# Editing a nanobody against a nucleotidyltransferase

The target, a nucleotidyltransferase: MKRSFEDYLNDIMEAITAIEAFTMGMTKENFISDLKTVYATRKALEIIGEAAKKIPASFKNKHKEVPWKEIAGMRDVLVHEYFGVDLDVVWKTVQQDIPVLKSLFLRLLNNFKAE

The starting nanobody, numbered sequentially along its chain: EVQLVESGGGLVQPGGSLRLSCAASGFTFKNYGMSWVRQAPGKGLEWIGRILGAVLRKYNPSLKSLVTISRDNSKNTLYLQMNSLRAEDTATYYCARGPLKGGDTPEEILASLDYWGQGTTVTVSS

Here is the predicted structure of the unmutated complex.
Amino acid sequence: MKRSFEDYLNDIMEAITAIEAFTMGMTKENFISDLKTVYATRKALEIIGEAAKKIPASFKNKHKEVPWKEIAGMRDVLVHEYFGVDLDVVWKTVQQDIPVLKSLFLRLLNNFKAE
Amino acid sequence: EVQLVESGGGLVQPGGSLRLSCAASGFTFKNYGMSWVRQAPGKGLEWIGRILGAVLRKYNPSLKSLVTISRDNSKNTLYLQMNSLRAEDTATYYCARGPLKGGDTPEEILASLDYWGQGTTVTVSS
């Protein structure tokens, strides 16, 4: 089945929502010790980056307010060097980058539907 | 009142490394994008890079391999790590605040910066 780029926008938003649900009410200490949540969160972050790579350049050029290249490279920034360093960065990404992405993609989806 | 105070500048030998810090106050640090900008003596402004969160960051392509920008929202602090410094890296380095959103060109990003620090001077000399 061929996917439209709108499906990739929805995949991104779905992954964002999942990360919020996975980590709701957690402390950093809870997150780091919950291996199922860590794995699920890291996978959802990868999905966001991979879906962003598949969105056409023409659409990205119309929406430069979104940091497309940084989003697509997000997994590379999260690459583990040693135990503990990746988990700190993953936690900070959830706390600091995910809210930014949510705001940006909600606006994109609302504008897309209004056309 | 918004304040941005850079520190960590000084004299460093070619090939050396330096980490600059920027202490932010008077605003909710985590709600803003942050940039580093430099100005060599007698030259124009050169945007170094911008960070929106923990990993959403963008660099000037000519400097990408030489610099790393990071932030610690719990300490309201922005950092610039510089490696393999050369004489041409001699400049005043500024911390600047912008919106939590993207932008592709140095011109667009520079135009979005609303508050600037006083700068810290880095001199790379033998």
């Amino acid at each position: 089945m061929k996917r439209s780029f709108e499906d990739y926008l929805n995949d991104i938003m779905e992954a964002i929502t999942a990360i919020e649900a996975f980590t709701m009410g957690m402390t950093k200490e809870n997150f780091i010790s919950d291996l199922k949540t860590v794995y699920a969160t890291r996978k959802a972050l990868e999905i966001i980056g991979e879906a962003a790579k598949k969105i056409p350049a023409s659409f990205k050029n119309k929406h430069k307010e979104v940091p497309w290249k940084e989003i697509a490279g997000m997994r590379d920034v999260l690459v583990h060097e040693y135990f503990g360093v990746d988990l700190d960065v993953v936690w900070k990404t959830v706390q600091q980058d995910i809210p930014v992405l949510k705001s940006l993609f909600l606006r994109l989806l609302n504008n897309f539907k209004a056309e | 009142e918004v304040q941005l105070v850079e520190s960590g500048g000084g004299l460093v030998q070619p090939g050396g490394s330096l980490r600059l810090s920027c202490a932010a106050s008077g605003f909710t640090f985590k709600n803003y994008g942050m940039s580093w900008v430099r100005q060599a003596p007698g030259k124009g402004l050169e945007w170094i890079g911008r960070i929106l969160g923990a990993v959403l960051r963008k660099y000037n392509p000519s400097l990408k391999s030489l610099v790393t920008i990071s932030r610690d929202n719990s300490k309201n602090t922005l950092y610039l790590q510089m490696n393999s410094l050369r004489a041409e890296d001699t400049a005043t380095y500024y911390c600047a605040r912008g919106p939590l959103k993207g932008g592709d060109t140095p011109e667009e990003i520079l135009a979005s910066l609303d508050y600037w620090g006083q700068g810290t001077t880095v001199t790379v000399s033998s």

All structures and binding effects described here were computed; none were measured.

## Candidate 1: L56I

In the binder's CDR2 loop, L56 lay against target E70, I71, D97 and L101, and its backbone hydrogen-bonded to D97. Carrying L56I, the binder was predicted to be greatly impaired relative to the starting design, which was kept. The variant could not be placed reliably on the target. Since both side chains are hydrophobic and equal in size, isoleucine's branch near the backbone probably fitted poorly.

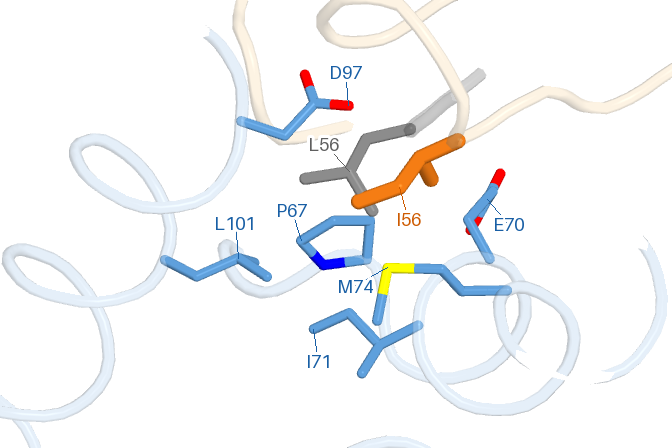
L56I near target E70, I71, D97 and L101, with the old side chain gray, the new one orange and target residues blue. These views use one predicted model apiece and draw its polar contacts as dashes; the text counts only contacts that most of the models share.

## Candidate 2: G53H/V55M/R57N

In CDR2, the G53 and V55 backbones hydrogen-bonded to target D97. V55 also nestled against target M74, V77 and T93, while R57 grazed E70 and V77. With these edits, predicted binding appeared greatly diminished, and they were dropped. No dependable structure emerged. Larger residues may have crowded the loop near D97, but no single edit could be blamed.

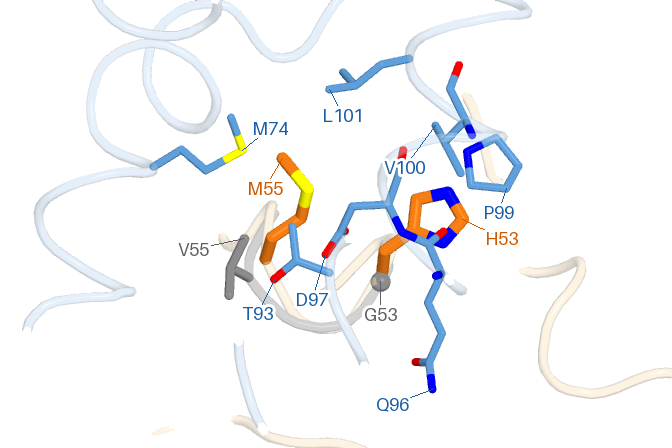
V55M and G53H overlaid on the earlier design's pose, near target M74, T93 and D97.

## Candidate 3: A54D/K58Y

CDR2 residue A54 touched target K92 and bonded through its backbone to D97. Binder K58 rested against target E70, near the like-charged K69. Built from the best design so far, the variant was predicted to be the weaker binder and was discarded. Its contacts were uncertain, though target D97 may have repelled the new aspartate.

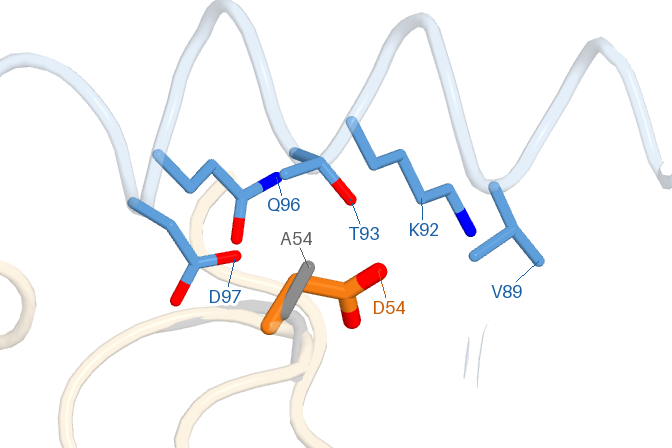
A54D near target K92, Q96 and D97.

## Candidate 4: G102D

In CDR3, G102 hydrogen-bonded backbone to backbone with target E65. Set against the best design so far, G102D bound more weakly in the prediction and was not kept. Its placement was unresolved. Glycine allows backbone shapes that aspartate disfavors, and an acid beside E65 may also have been unwelcome.

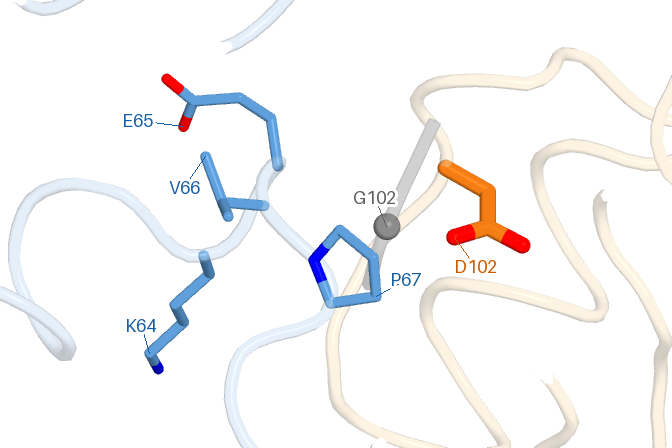
G102D overlaid on the earlier design's pose, beside target K64, E65, V66 and P67.

## Candidate 5: A54K/K58Y/G103E

Binder A54 contacted target K92 and D97, K58 met target E70, and G103 in CDR3 brushed target K64. The computed verdict was a severely impaired binder, so the starting design stayed. No trustworthy contacts were available. Lysine beside target K92, or lost flexibility in CDR3, could have contributed.

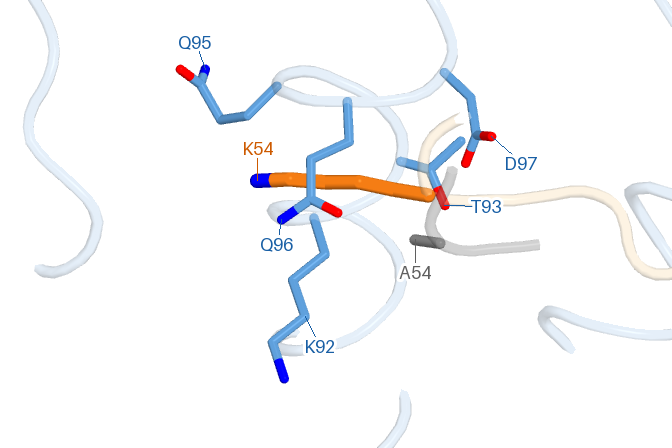
A54K overlaid on the earlier design's pose, near target K92, Q96 and D97.

## Candidate 6: L52V/A54S/K101H

In CDR2, L52 leaned on target P67 and A54 on target K92; in CDR3, K101 just reached target E65. The predicted consequence was greatly weakened binding, and the edits were set aside. The bound arrangement was unclear, but the shorter valine may have fallen short of P67.

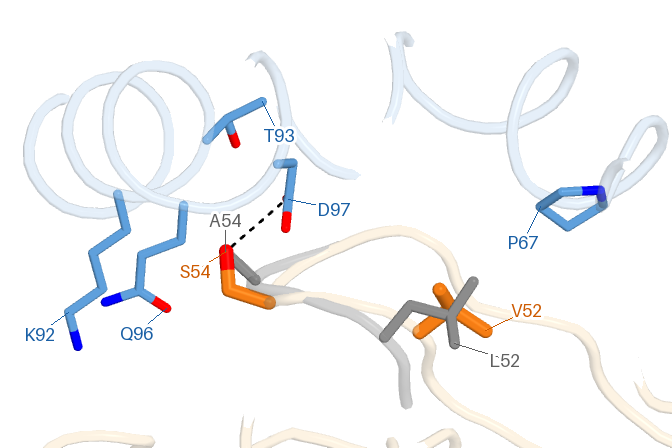
A54S and L52V near target P67, K92 and D97.

## Candidate 7: A54P/K58Y

The binder's A54 backbone bonded to target D97, and K58 lay along target E70. Carrying A54P/K58Y, the binder was predicted to be impaired and was not retained. It had no reliable placement. Proline lacks the amide hydrogen needed to bond to D97, although K58Y, never tried alone, might equally have been responsible.

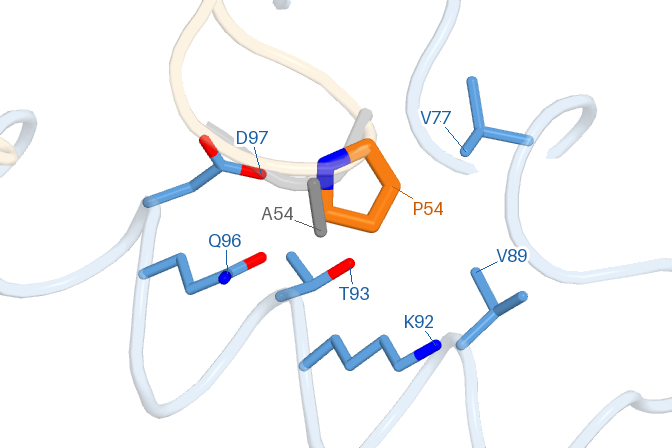
A54P near target K92, T93 and D97.

## Candidate 8: G53Q/D104Y

Binder G53 offered its backbone to target D97, and D104 in CDR3 sat against target K64. In the presence of G53Q/D104Y, modelled binding appeared sharply diminished, and neither edit was kept. The new contacts could not be established. Crowding at position 53 and loss of an acid near K64 were both plausible causes.

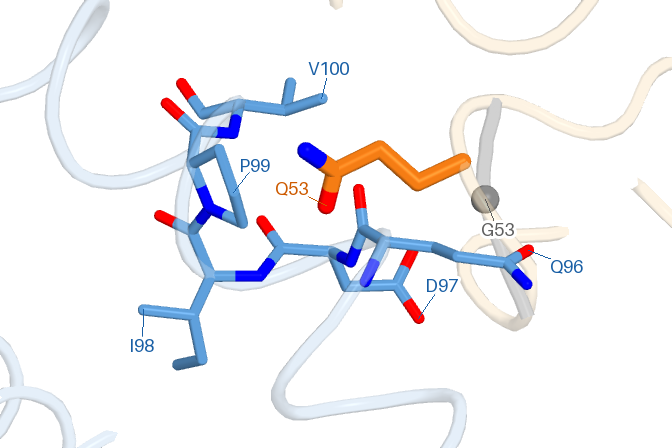
G53Q overlaid on the earlier design's pose, near target Q96, D97 and V100.

## Candidate 9: L52Y

Binder L52 made a nonpolar contact with target P67. The L52Y variant, built from the best design so far, was predicted to be much the weaker binder and was dropped. No convincing complex resulted. Together with the earlier valine variant, this suggested a space suited to leucine's size and shape.

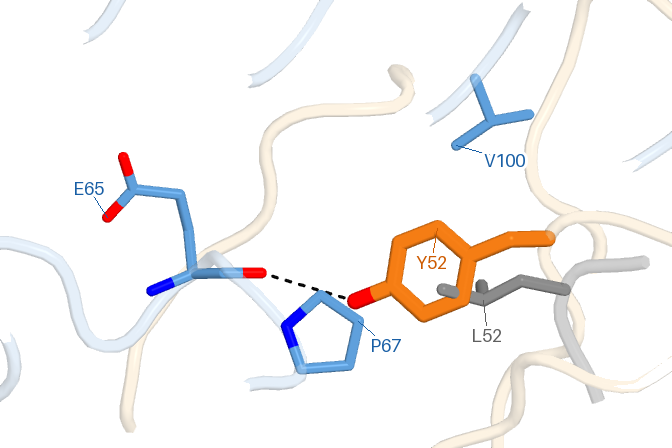
L52Y near target E65, P67 and V100.

## Candidate 10: A54R/R57T/K101W

Binder A54 adjoined target K92 and D97, while R57 lightly touched target E70 and V77, and K101 skimmed target E65. Compared with the best design so far, the variant was expected to bind far more weakly and was discarded. With its geometry uncertain, contacts could not explain the loss, though arginine may have been repelled by K92.

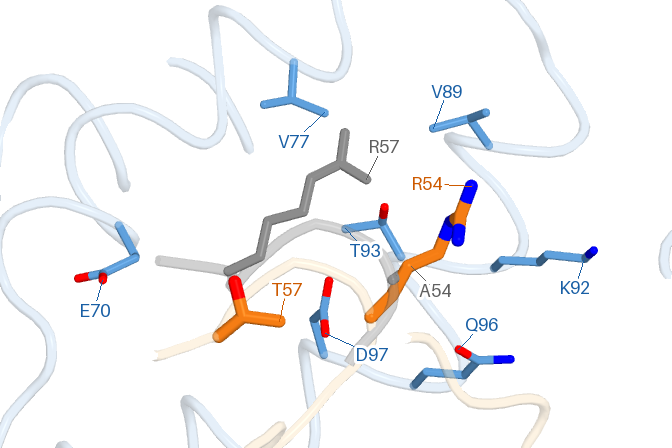
A54R and R57T near target E70, V77, K92 and D97.

## Candidate 11: V55I/L56P

Binder V55 and L56 covered a patch including target I71, M74, V77 and L101, and their backbones bonded to D97. The predicted verdict was a greatly impaired binder, leaving the starting design in place. No firm structure was obtained. Proline probably sacrificed both leucine's reach and its backbone hydrogen bond; the effect of V55I could not be separated.

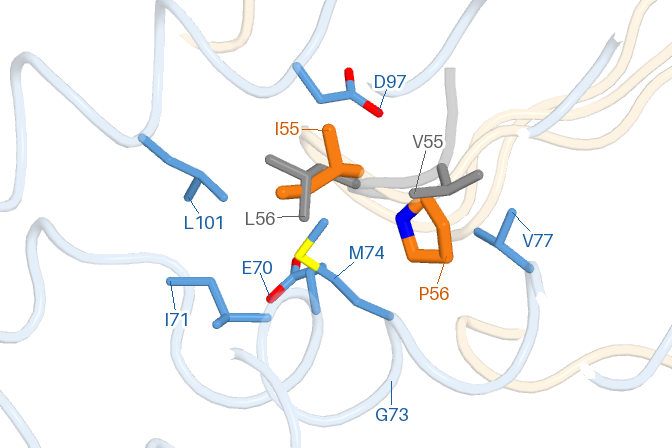
L56P and V55I near target I71, M74, V77, D97 and L101.

## Candidate 12: A54I

The binder's small A54 sat against target K92, its backbone held by D97. The computed consequence of A54I was weakened binding, so it was not carried forward. Isoleucine's contacts remained unknown, but its particular shape may have fitted poorly in this version of the loop.

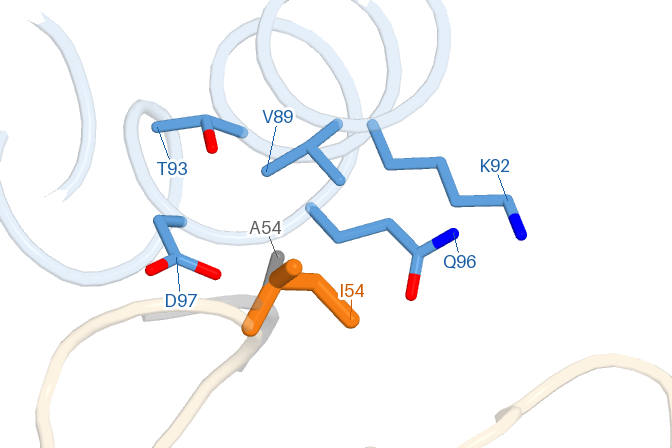
A54I near target V89, K92, T93 and D97.

## Candidate 13: N31D/A54N/K101R

N31 in CDR1 had no consistent target contact. Binder A54 met target K92 and D97, and K101 grazed target E65. Carrying these edits, the binder was improved in predicted binding and became the best design so far.

N54 kept alanine's contacts and also reached target Q96. R101 brushed target E65 and L104, D31 still lacked a steady partner, and binder L56 gained contact with target V100. Asparagine's neutral, polar amide may have suited the surface by Q96, but the gain belonged to the edits as a group.

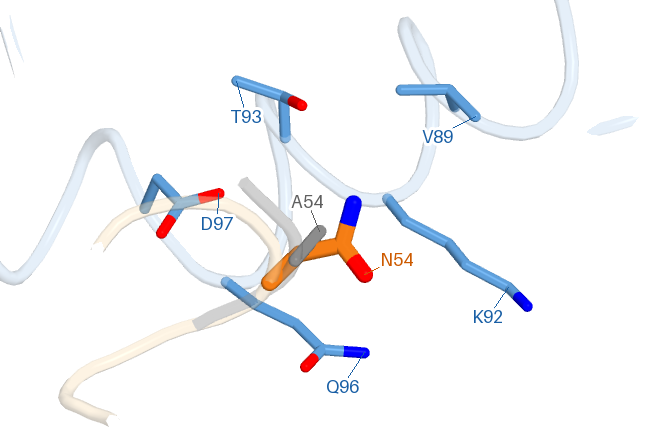
A54N near target K92, Q96 and D97.

## Candidate 14: N54T

Binder N54 lay against target K92 and Q96, with its backbone bonded to D97. In the presence of N54T, predicted binding appeared enhanced, and the edit was carried forward.

T54 retained the K92 and D97 contacts and formed hydrogen bonds to Q96 and the K92 backbone. The backbones of binder G53 and R57 also gained bonds to target Q96 and E70, respectively. Threonine's hydroxyl probably supplied polar bonding that the similarly branched isoleucine could not.

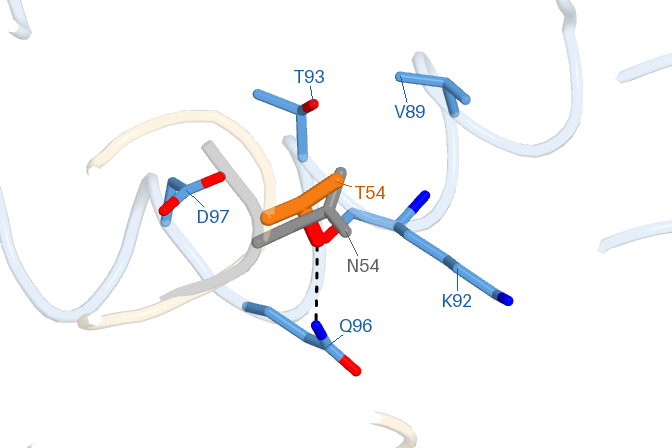
N54T near target K92, T93, Q96 and D97.

## Candidate 15: T54F/R57I

Binder T54 hydrogen-bonded to target K92, Q96 and D97, and the R57 backbone to target E70. Built from the best design so far, the variant was predicted to be the stronger binder and replaced it.

F54 gave up the hydrogen bonds to K92 and Q96 but spread across target V89, K92 and T93, keeping its backbone bond to D97. I57 only grazed E70, and binder L56 lost its bond to D97. A flat ring covering the helix surface may have outweighed these losses, although neither edit was tested alone.

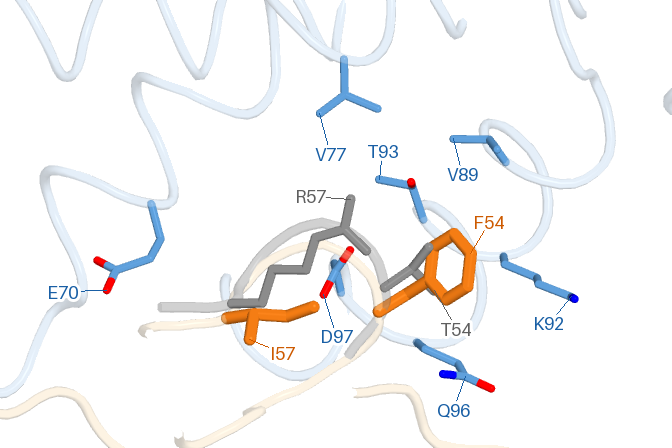
T54F and R57I near target E70, V89, K92 and T93.

## The overall best design

The final sequence: EVQLVESGGGLVQPGGSLRLSCAASGFTFKDYGMSWVRQAPGKGLEWIGRILGFVLIKYNPSLKSLVTISRDNSKNTLYLQMNSLRAEDTATYYCARGPLRGGDTPEEILASLDYWGQGTTVTVSS

This design carried N31D/A54F/R57I/K101R and was predicted to bind far better than the start. Confidence in its modelled interface was moderate.

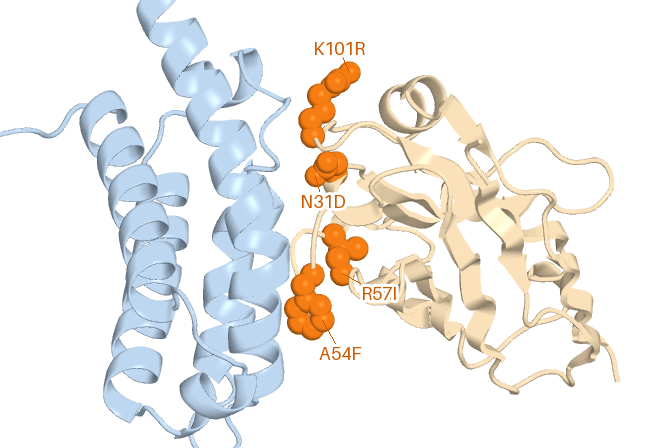
The whole final complex, with the target pale blue, the binder pale orange and side chains that differ from the start as orange spheres.

## What this target wants from a binder

The predictions favored a CDR2 loop fitted closely to the target: L52 on target P67, V55 on target M74 and V77, and L56 against target E70, I71, D97 and L101. Glycine at binder position 53 bonded to target Q96, while the backbone at 54 and 55 bonded to D97. Position 54 offered room for change, with threonine favored for apparent hydrogen bonding and phenylalanine, alongside I57, favored further.

In support, framework N73 met target Q96. In CDR3, L100 touched target V100, R101 and D104 lay against the oppositely charged target E65 and K64, and G102 and G103 bonded to that target loop's backbone.

The predictions argued directly against L52Y, A54I, L56I and G102D. Less certainly, because the edits came in groups, they disfavored bulk at 53, replacement of V55 or K58, charge at 54 and proline at 54 or 56. Overall, they favored keeping the interface glycines and the exact shapes of the aliphatic anchors, with a well-fitted, uncharged side chain at 54.